# Redesigning a nanobody against a nucleotide-binding domain-containing protein

The target, a nucleotide-binding domain-containing protein from Alphaproteobacteria: MHQPTVLRSLHLQSPTWQNAEHVSRNVQVFAEYCSSQYSITRHRISSGEALPPRGGLWFDVRVNKFQTVPNDCYVRWRITNTGAVAMALNKGCGGFEKPIDAYRRWESLEYRGVHMAEAFIIRKADNRLVGFSDPFYVVIQ

The starting nanobody, numbered sequentially along its chain: QVQLVESGGGLVQAGGSLRLSCAASGSIADAKLTGWYRQAPGKQRELVAAIIDKVGTVYADSVKGRFTLSRDNAKNTVYLQMNSLKPEDTAVYYCNVLRGREYWGQGTQVTVSS

Backbone model:
């Protein structure tokens, strides 16, 4: 997972965008396990599936079950690291991160605990939130 | 704000059982994460078990088959049933809830003698 600085207790960082007239919850995060960021071999994993502290995940997002994010929108990722290991190493929940490749984001699996990835979809024209996902849970043990 | 109070710790012989309780001062039914961590002397706090909203319950490999995590939403209480205890389970056990923010209890000592 991303390596932000952690103090003791963490709060979920609130979205910084104002809501659009309608905010969809029909936003789905998917993840694929890879041994490295540039590996061509990928393995789809389920939310809550236990993974070792090595390799990483490519997160991607779909809207309305199977559709790609519209070109008039951009994506931001909220990566939240929880648990005592992240706190002890001053690694914890960060802010909103940009995608790395199209709408996708890479995160290394480094710290044991339960972590979350959430996708936020923002309309470019007025910078308003139009949708966000449920958390995708990453269990590193 | 949610306050968490652990109870049920104590001294027990190896092979024995304990049941830990964590009483919450407010509703925990919609918490994203609810569970237990533990910290042995000189070690970092580690995940023992967690109920993950919409996913299910996960356990550390070292406790699978021996510990059972449960939640009673009507009582706002989380339980950890610990069976077949080993000296390696000796630690302070902390209740943990993520509901908008992350909450921790003060901990309860579990000591397993050989």
């Amino acid at each position: 997972m991303h390596q932000p600085t952690v103090l003791r207790s963490l709060h979920l960082q609130s979205p910084t965008w104002q809501n659009a007239e309608h905010v969809s919850r029909n936003v789905q995060v998917f993840a694929e396990y890879c041994s490295s960021q540039y590996s061509i071999t990928r393995h789809r994993i389920s939310s809550g599936e236990a993974l070792p502290p090595r390799g990483g995940l490519w997160f991607d997002v779909r809207v309305n079950k199977f559709q790609t994010v519209p070109n008039d929108c951009y994506v931001r990722w909220r990566i939240t690291n929880t648990g005592a290991v992240a706190m002890a190493l001053n690694k914890g929940c960060g802010g909103f991160e940009k995608p790395i490749d199209a709408y996708r984001r890479w995160e290394s699996l480094e710290y044991r605990g339960v972590h979350m990835a959430e996708a936020f979809i923002i309309r470019k024209a007025d910078n308003r939130l139009v949708g966000f996902s449920d958390p995708f849970y990453v269990v590193i043990q | 704000q949610v306050q968490l109070v652990e109870s049920g710790g104590g001294l027990v012989q190896a092979g024995g059982s304990l049941r830990l309780s964590c009483a919450a001062s407010g509703s925990i039914a919609d918490a994203k994460l609810t569970g237990w961590y533990r910290q042995a002397p000189g070690k970092q706090r580690e995940l023992v078990a967690a109920i993950i909203d919409k996913v299910g319950t996960v356990y550390a490999d070292s406790v699978k088959g021996r510990f059972t995590l449960s939640r009673d939403n009507a009582k706002n209480t989380v339980y950890l049933q610990m069976n077949s205890l080993k000296p390696e389970d000796t630690a302070v056990y902390y209740c943990n809830v993520l509901r908008g923010r992350e909450y921790w209890g003060q901990g309860t000592q579990v000591t397993v003698s050989s």

All structures and binding effects here were computed; none were measured.

## V55I+E102R

With V55I+E102R, predicted binding fell steeply relative to the starting design, the first incumbent. In the binder, V55 of CDR2 had rested against target S47 and Y137, while E102 of CDR3 had formed a backbone hydrogen bond with target L10. The variant had no reliable pose, so the added bulk and the reversed charge could not be judged separately.

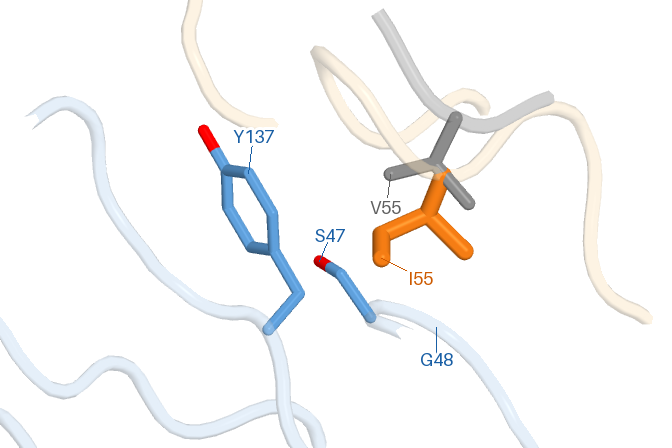
V55I overlaid on the earlier pose near target S47, G48 and Y137, with the old side chain gray, the new one orange and target residues blue. These views use one predicted model apiece and draw its polar contacts as dashes; only those that persist from model to model count as bonds in the text.

## I52W

The computed verdict on I52W was greatly reduced binding. The binder's I52, in CDR2, had packed against Y137 on a target strand. No dependable complex emerged with tryptophan, perhaps because its broad double ring needed more room than the site offered.

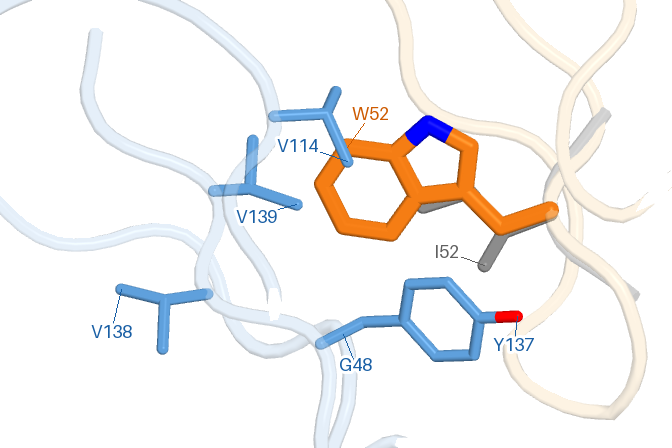
I52W overlaid on the earlier pose, with target G48, V114, Y137, V138 and V139.

## L98S

The modelled interface with L98S was far worse than the incumbent's. Leucine at this CDR3 position had lain against target M116, a pairing of two greasy side chains. Small, polar serine probably could not replace that packing, and the pose became uncertain.

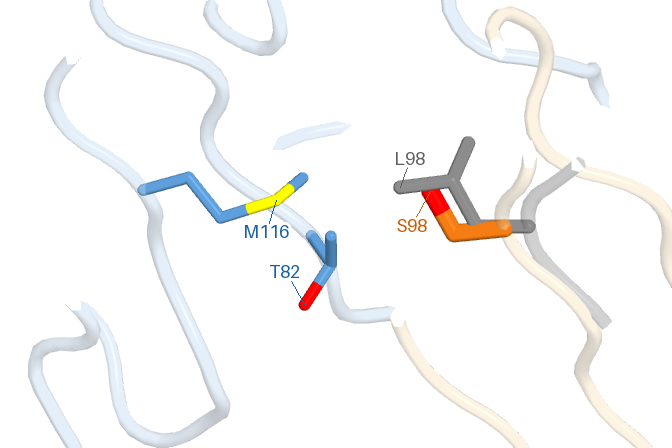
L98S beside target T82 and M116.

## I52F

I52F was expected to lower affinity sharply. Like tryptophan, phenylalanine left no trustworthy pose in place of isoleucine's contact with target Y137. Both rings are hydrophobic, so the site seemed to select for size and shape as well.

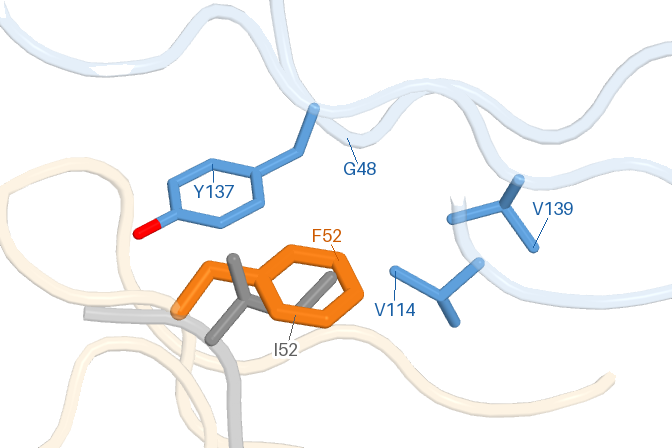
I52F with target G48, V114, Y137 and V139.

## V55E+R101M

Applied to the incumbent, V55E+R101M was roughly binding-neutral in the prediction and was not kept. The binder's E55 preserved valine's packing on target S47 and Y137 and added a hydrogen bond to S47. In CDR3, R101 had hydrogen-bonded to target H11, whereas M101 lay against target L7 and S9.

Binder L4 also gained a backbone hydrogen bond to target T5, while binder E102 lost its bond to target L10. Gains and losses may have cancelled.

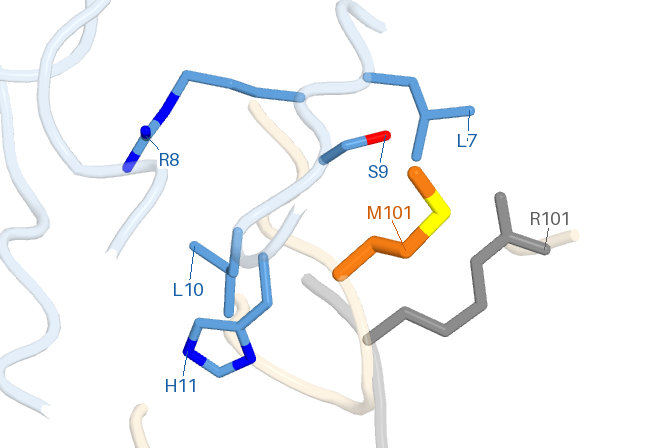
R101M along target L7, R8, S9, L10 and H11.

## K32S+L98M

Predicted binding dropped heavily with K32S+L98M. The binder's K32, in CDR1, had packed against target L12, M116 and P135, and its L98 had also touched M116. Changing both neighbors of that methionine left no credible pose. Serine lacks lysine's reach and methionine is more flexible than leucine, so either could have been responsible.

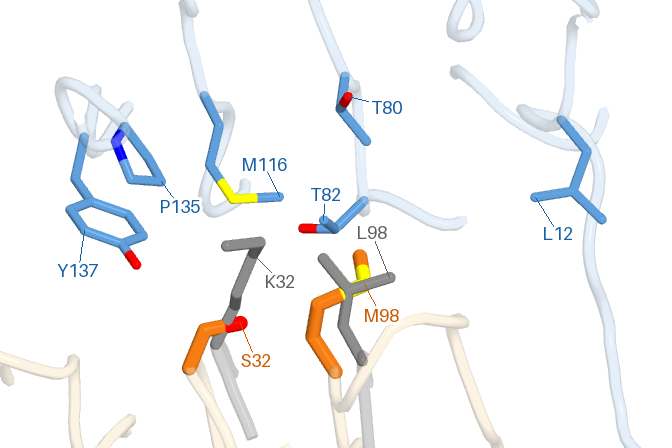
K32S+L98M among target L12, T80, T82, M116, P135 and Y137.

## D53E

The computed verdict on D53E was improved binding, and it became the incumbent. Aspartate at this CDR2 position had only grazed target Y137. Glutamate packed against the tyrosine and hydrogen-bonded to it, although binder V55 lost its own contact there. One extra methylene apparently brought the same charge within useful reach.

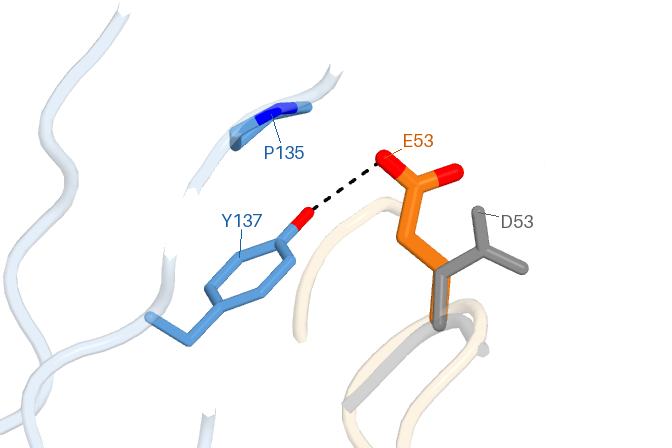
D53E near target P135 and Y137.

## K54R

The modelled interface with K54R was better than the incumbent's, so it was carried forward with D53E. The binder's K54, in CDR2, had formed a salt bridge with target D134. Arginine kept it and added a hydrogen bond to the backbone of target P135, plausibly because its guanidinium group can serve several acceptors at once.

CDR3 contacts changed too: binder R101 moved from target H11 to L7, and binder E102 switched its backbone bond from target L10 to R8. Binder L4 also bonded to target T5, so the gain may not have been purely local.

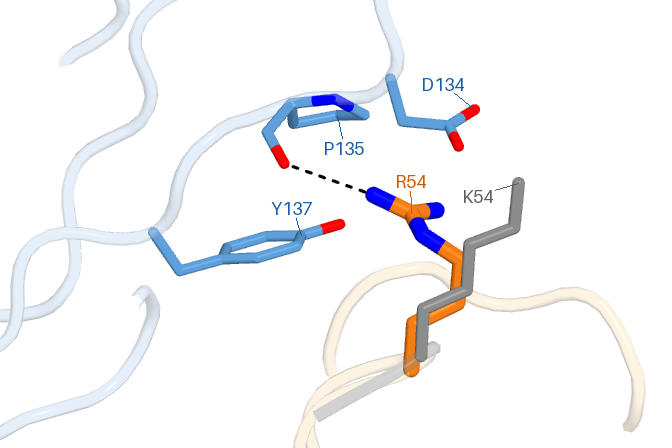
K54R beside target D134, P135 and Y137.

## L33S+Y59L

L33S+Y59L was expected to lower affinity and was set aside. The binder's L33, in CDR1, had packed against target T82, V114 and Y137, but serine only brushed V114. At binder position 59 in CDR2, a backbone hydrogen bond to target Q141 faded to a glancing contact. Lost hydrophobic packing was a plausible cause, though neither replacement was tried alone.

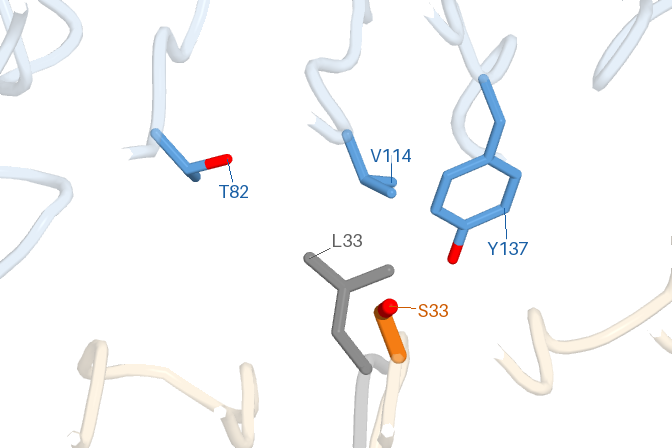
L33S with target T82, V114 and Y137.

## L33M

Applied to the incumbent, L33M was about neutral for predicted binding, and leucine stayed. Of leucine's three target partners, methionine kept only V114. Meanwhile, binder K32 picked up target M116 and Y137, and binder Q3 hydrogen-bonded to target T5. A hydrophobic side chain covering V114 may have been enough here.

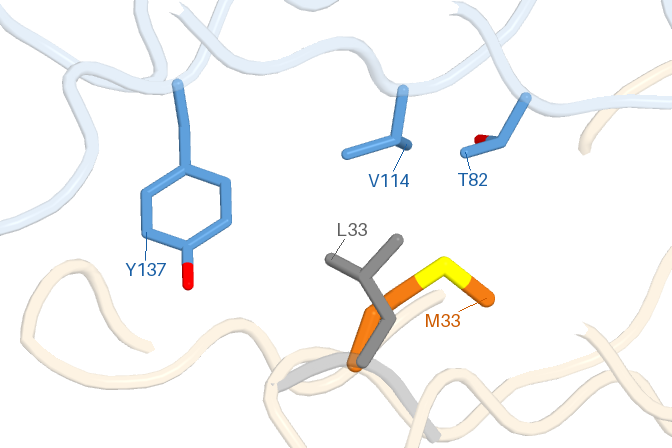
L33M with target T82, V114 and Y137.

## G100E+R101N

Predicted binding rose with G100E+R101N, and both CDR3 replacements joined the incumbent. Their own contacts did not explain why: binder position 100 still only skimmed target L10, and 101 still rested on target L7.

Elsewhere, binder Q3, K32 and L98 gained contacts with target T5, M116 and T82, respectively, while binder K32 and L33 lost target P135 and Y137. The pair also made the loop more negative near target R8, which might have helped, but neither replacement could be credited alone.

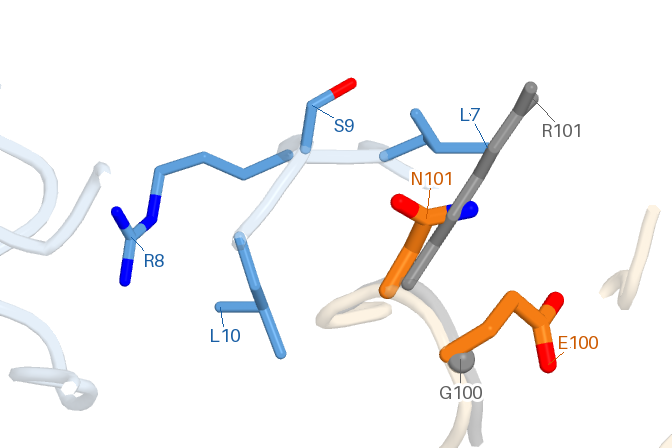
G100E+R101N alongside target L7, R8, S9 and L10.

## E102W

The computed verdict on E102W was much weaker binding. By now, the binder's E102 made both a salt bridge and a backbone hydrogen bond with target R8, bonded to the backbone of target G83, and packed against target R8, L10 and T82.

Tryptophan lay against target H11 and T82 instead. The pose shifted, and binder Q3 and L4 let go of target T5. A bulky, uncharged ring seemed unable to stand in for that polar network.

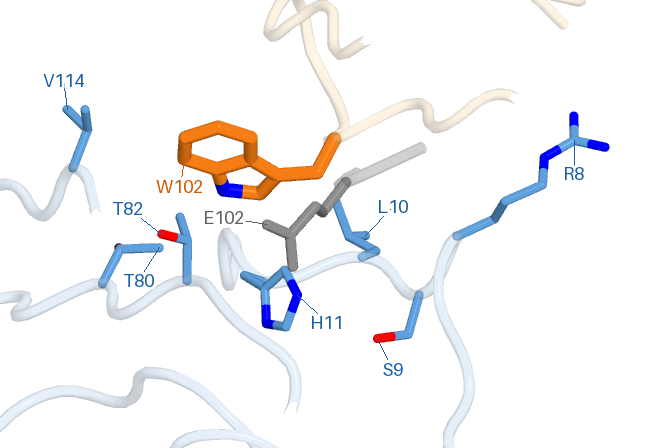
E102W with target R8, S9, L10, H11, T80, T82 and V114.

## E53M+L98F

The modelled interface with E53M+L98F was worse than the incumbent's. Methionine at binder position 53 lost glutamate's hydrogen bond to target Y137 and hardly reached the ring. Phenylalanine at binder position 98 kept target T82 and M116 but traded L10 for T80, and the contacts with target T5 disappeared. The missing Y137 bond fit the lesson of D53E, though the larger ring at 98 may also have contributed.

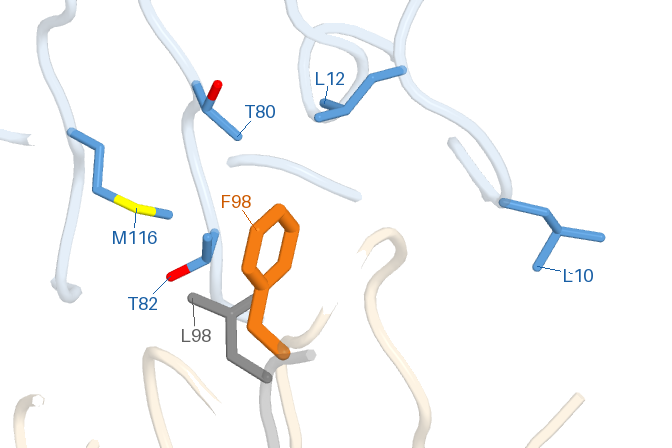
L98F among target L10, L12, T80, T82 and M116.

## Y59F

Y59F was expected to leave affinity essentially intact and was not adopted. Both rings at binder position 59 made only a faint contact with target Q141, suggesting that the tyrosine hydroxyl did little at this edge of the interface.

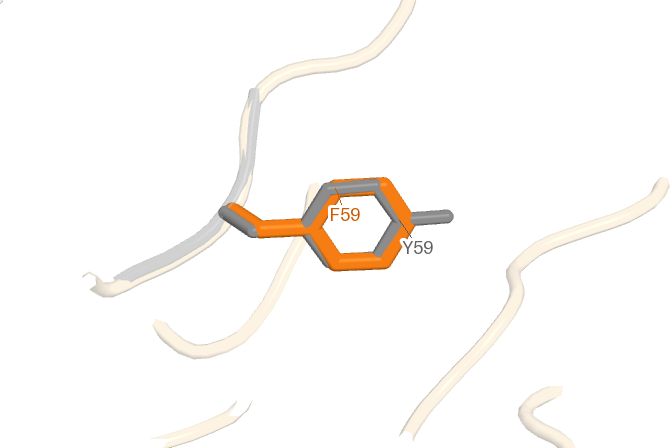
Y59F, with no target residue close enough to be drawn.

## L98G

Applied to the incumbent, L98G strongly disfavored predicted binding. The binder's L98 had bridged target L10, T82 and M116, whereas glycine held no lasting contact. New packing by binder L33 and N101 did not make up for it. Together with L98S, this pointed to a patch that needed a substantial hydrophobic side chain.

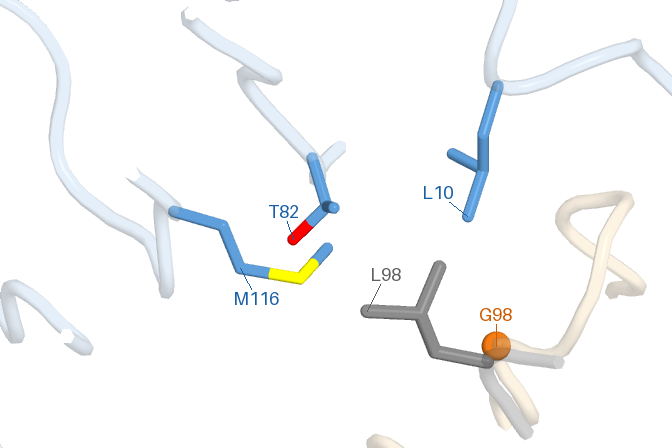
L98G near target L10, T82 and M116.

## Y59P+E102P

Predicted binding went down with Y59P+E102P. Binder position 59 remained marginal beside target Q141. Proline at binder position 102 packed against target L10 and M87, but glutamate's bonds to target R8 and G83 were gone, as were the contacts with target T5. Proline has neither a charge nor a backbone NH, which could explain the decline, although a cost from Y59P could not be excluded.

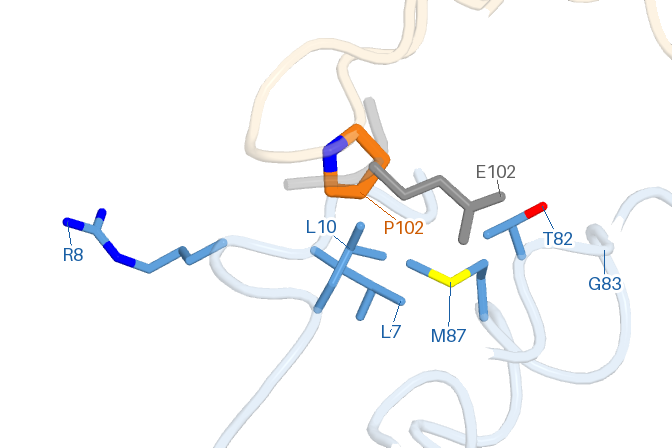
E102P with target L7, R8, L10, T82, G83 and M87.

## What the target wants from a binder

The best design carried D53E+K54R+G100E+R101N. It had a confidently modelled interface and far better predicted binding than the starting nanobody.

Its sequence: QVQLVESGGGLVQAGGSLRLSCAASGSIADAKLTGWYRQAPGKQRELVAAIIERVGTVYADSVKGRFTLSRDNAKNTVYLQMNSLKPEDTAVYYCNVLRENEYWGQGTQVTVSS

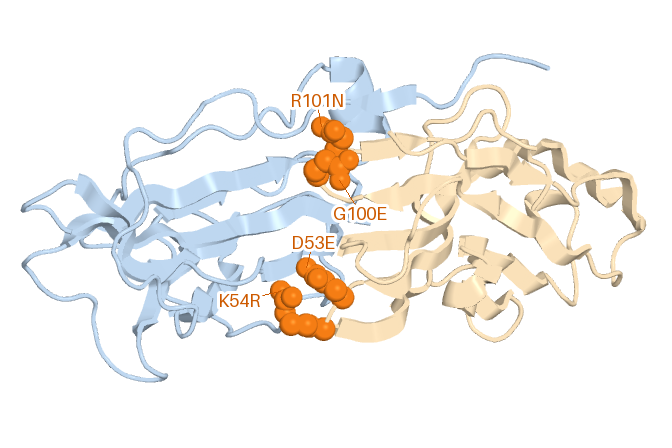
The final complex, with the target pale blue, the binder pale orange and the side chains that differ from the start as orange spheres.

The predictions favored aliphatic side chains over the target's hydrophobic surface. On the binder, that meant leucine at 98 against target L10, T82 and M116, isoleucine at 52 against target V114 and Y137, and leucine or methionine at 33 against target V114. Binder K32 also covered target M116, though it was never tested alone.

Around that core, they favored polar side chains with enough reach: binder E53 for target Y137, binder R54 for target D134 and P135, and binder E102 for target R8 and G83. Binder E100 and N101 were supported only as a pair, and position 59 accepted either tyrosine or phenylalanine.

The modelled interface also drew on the binder's framework. Its Q3 and L4 held target T5, its Y37 and R45 met target G83 and A84, and its W104 paired backbones with target V6. None of these positions was varied.

The clearest things to avoid, according to the predictions, were aromatic rings at binder position 52, very small residues at 98, and giving up glutamate at 102, where all three designs that replaced it fared worse.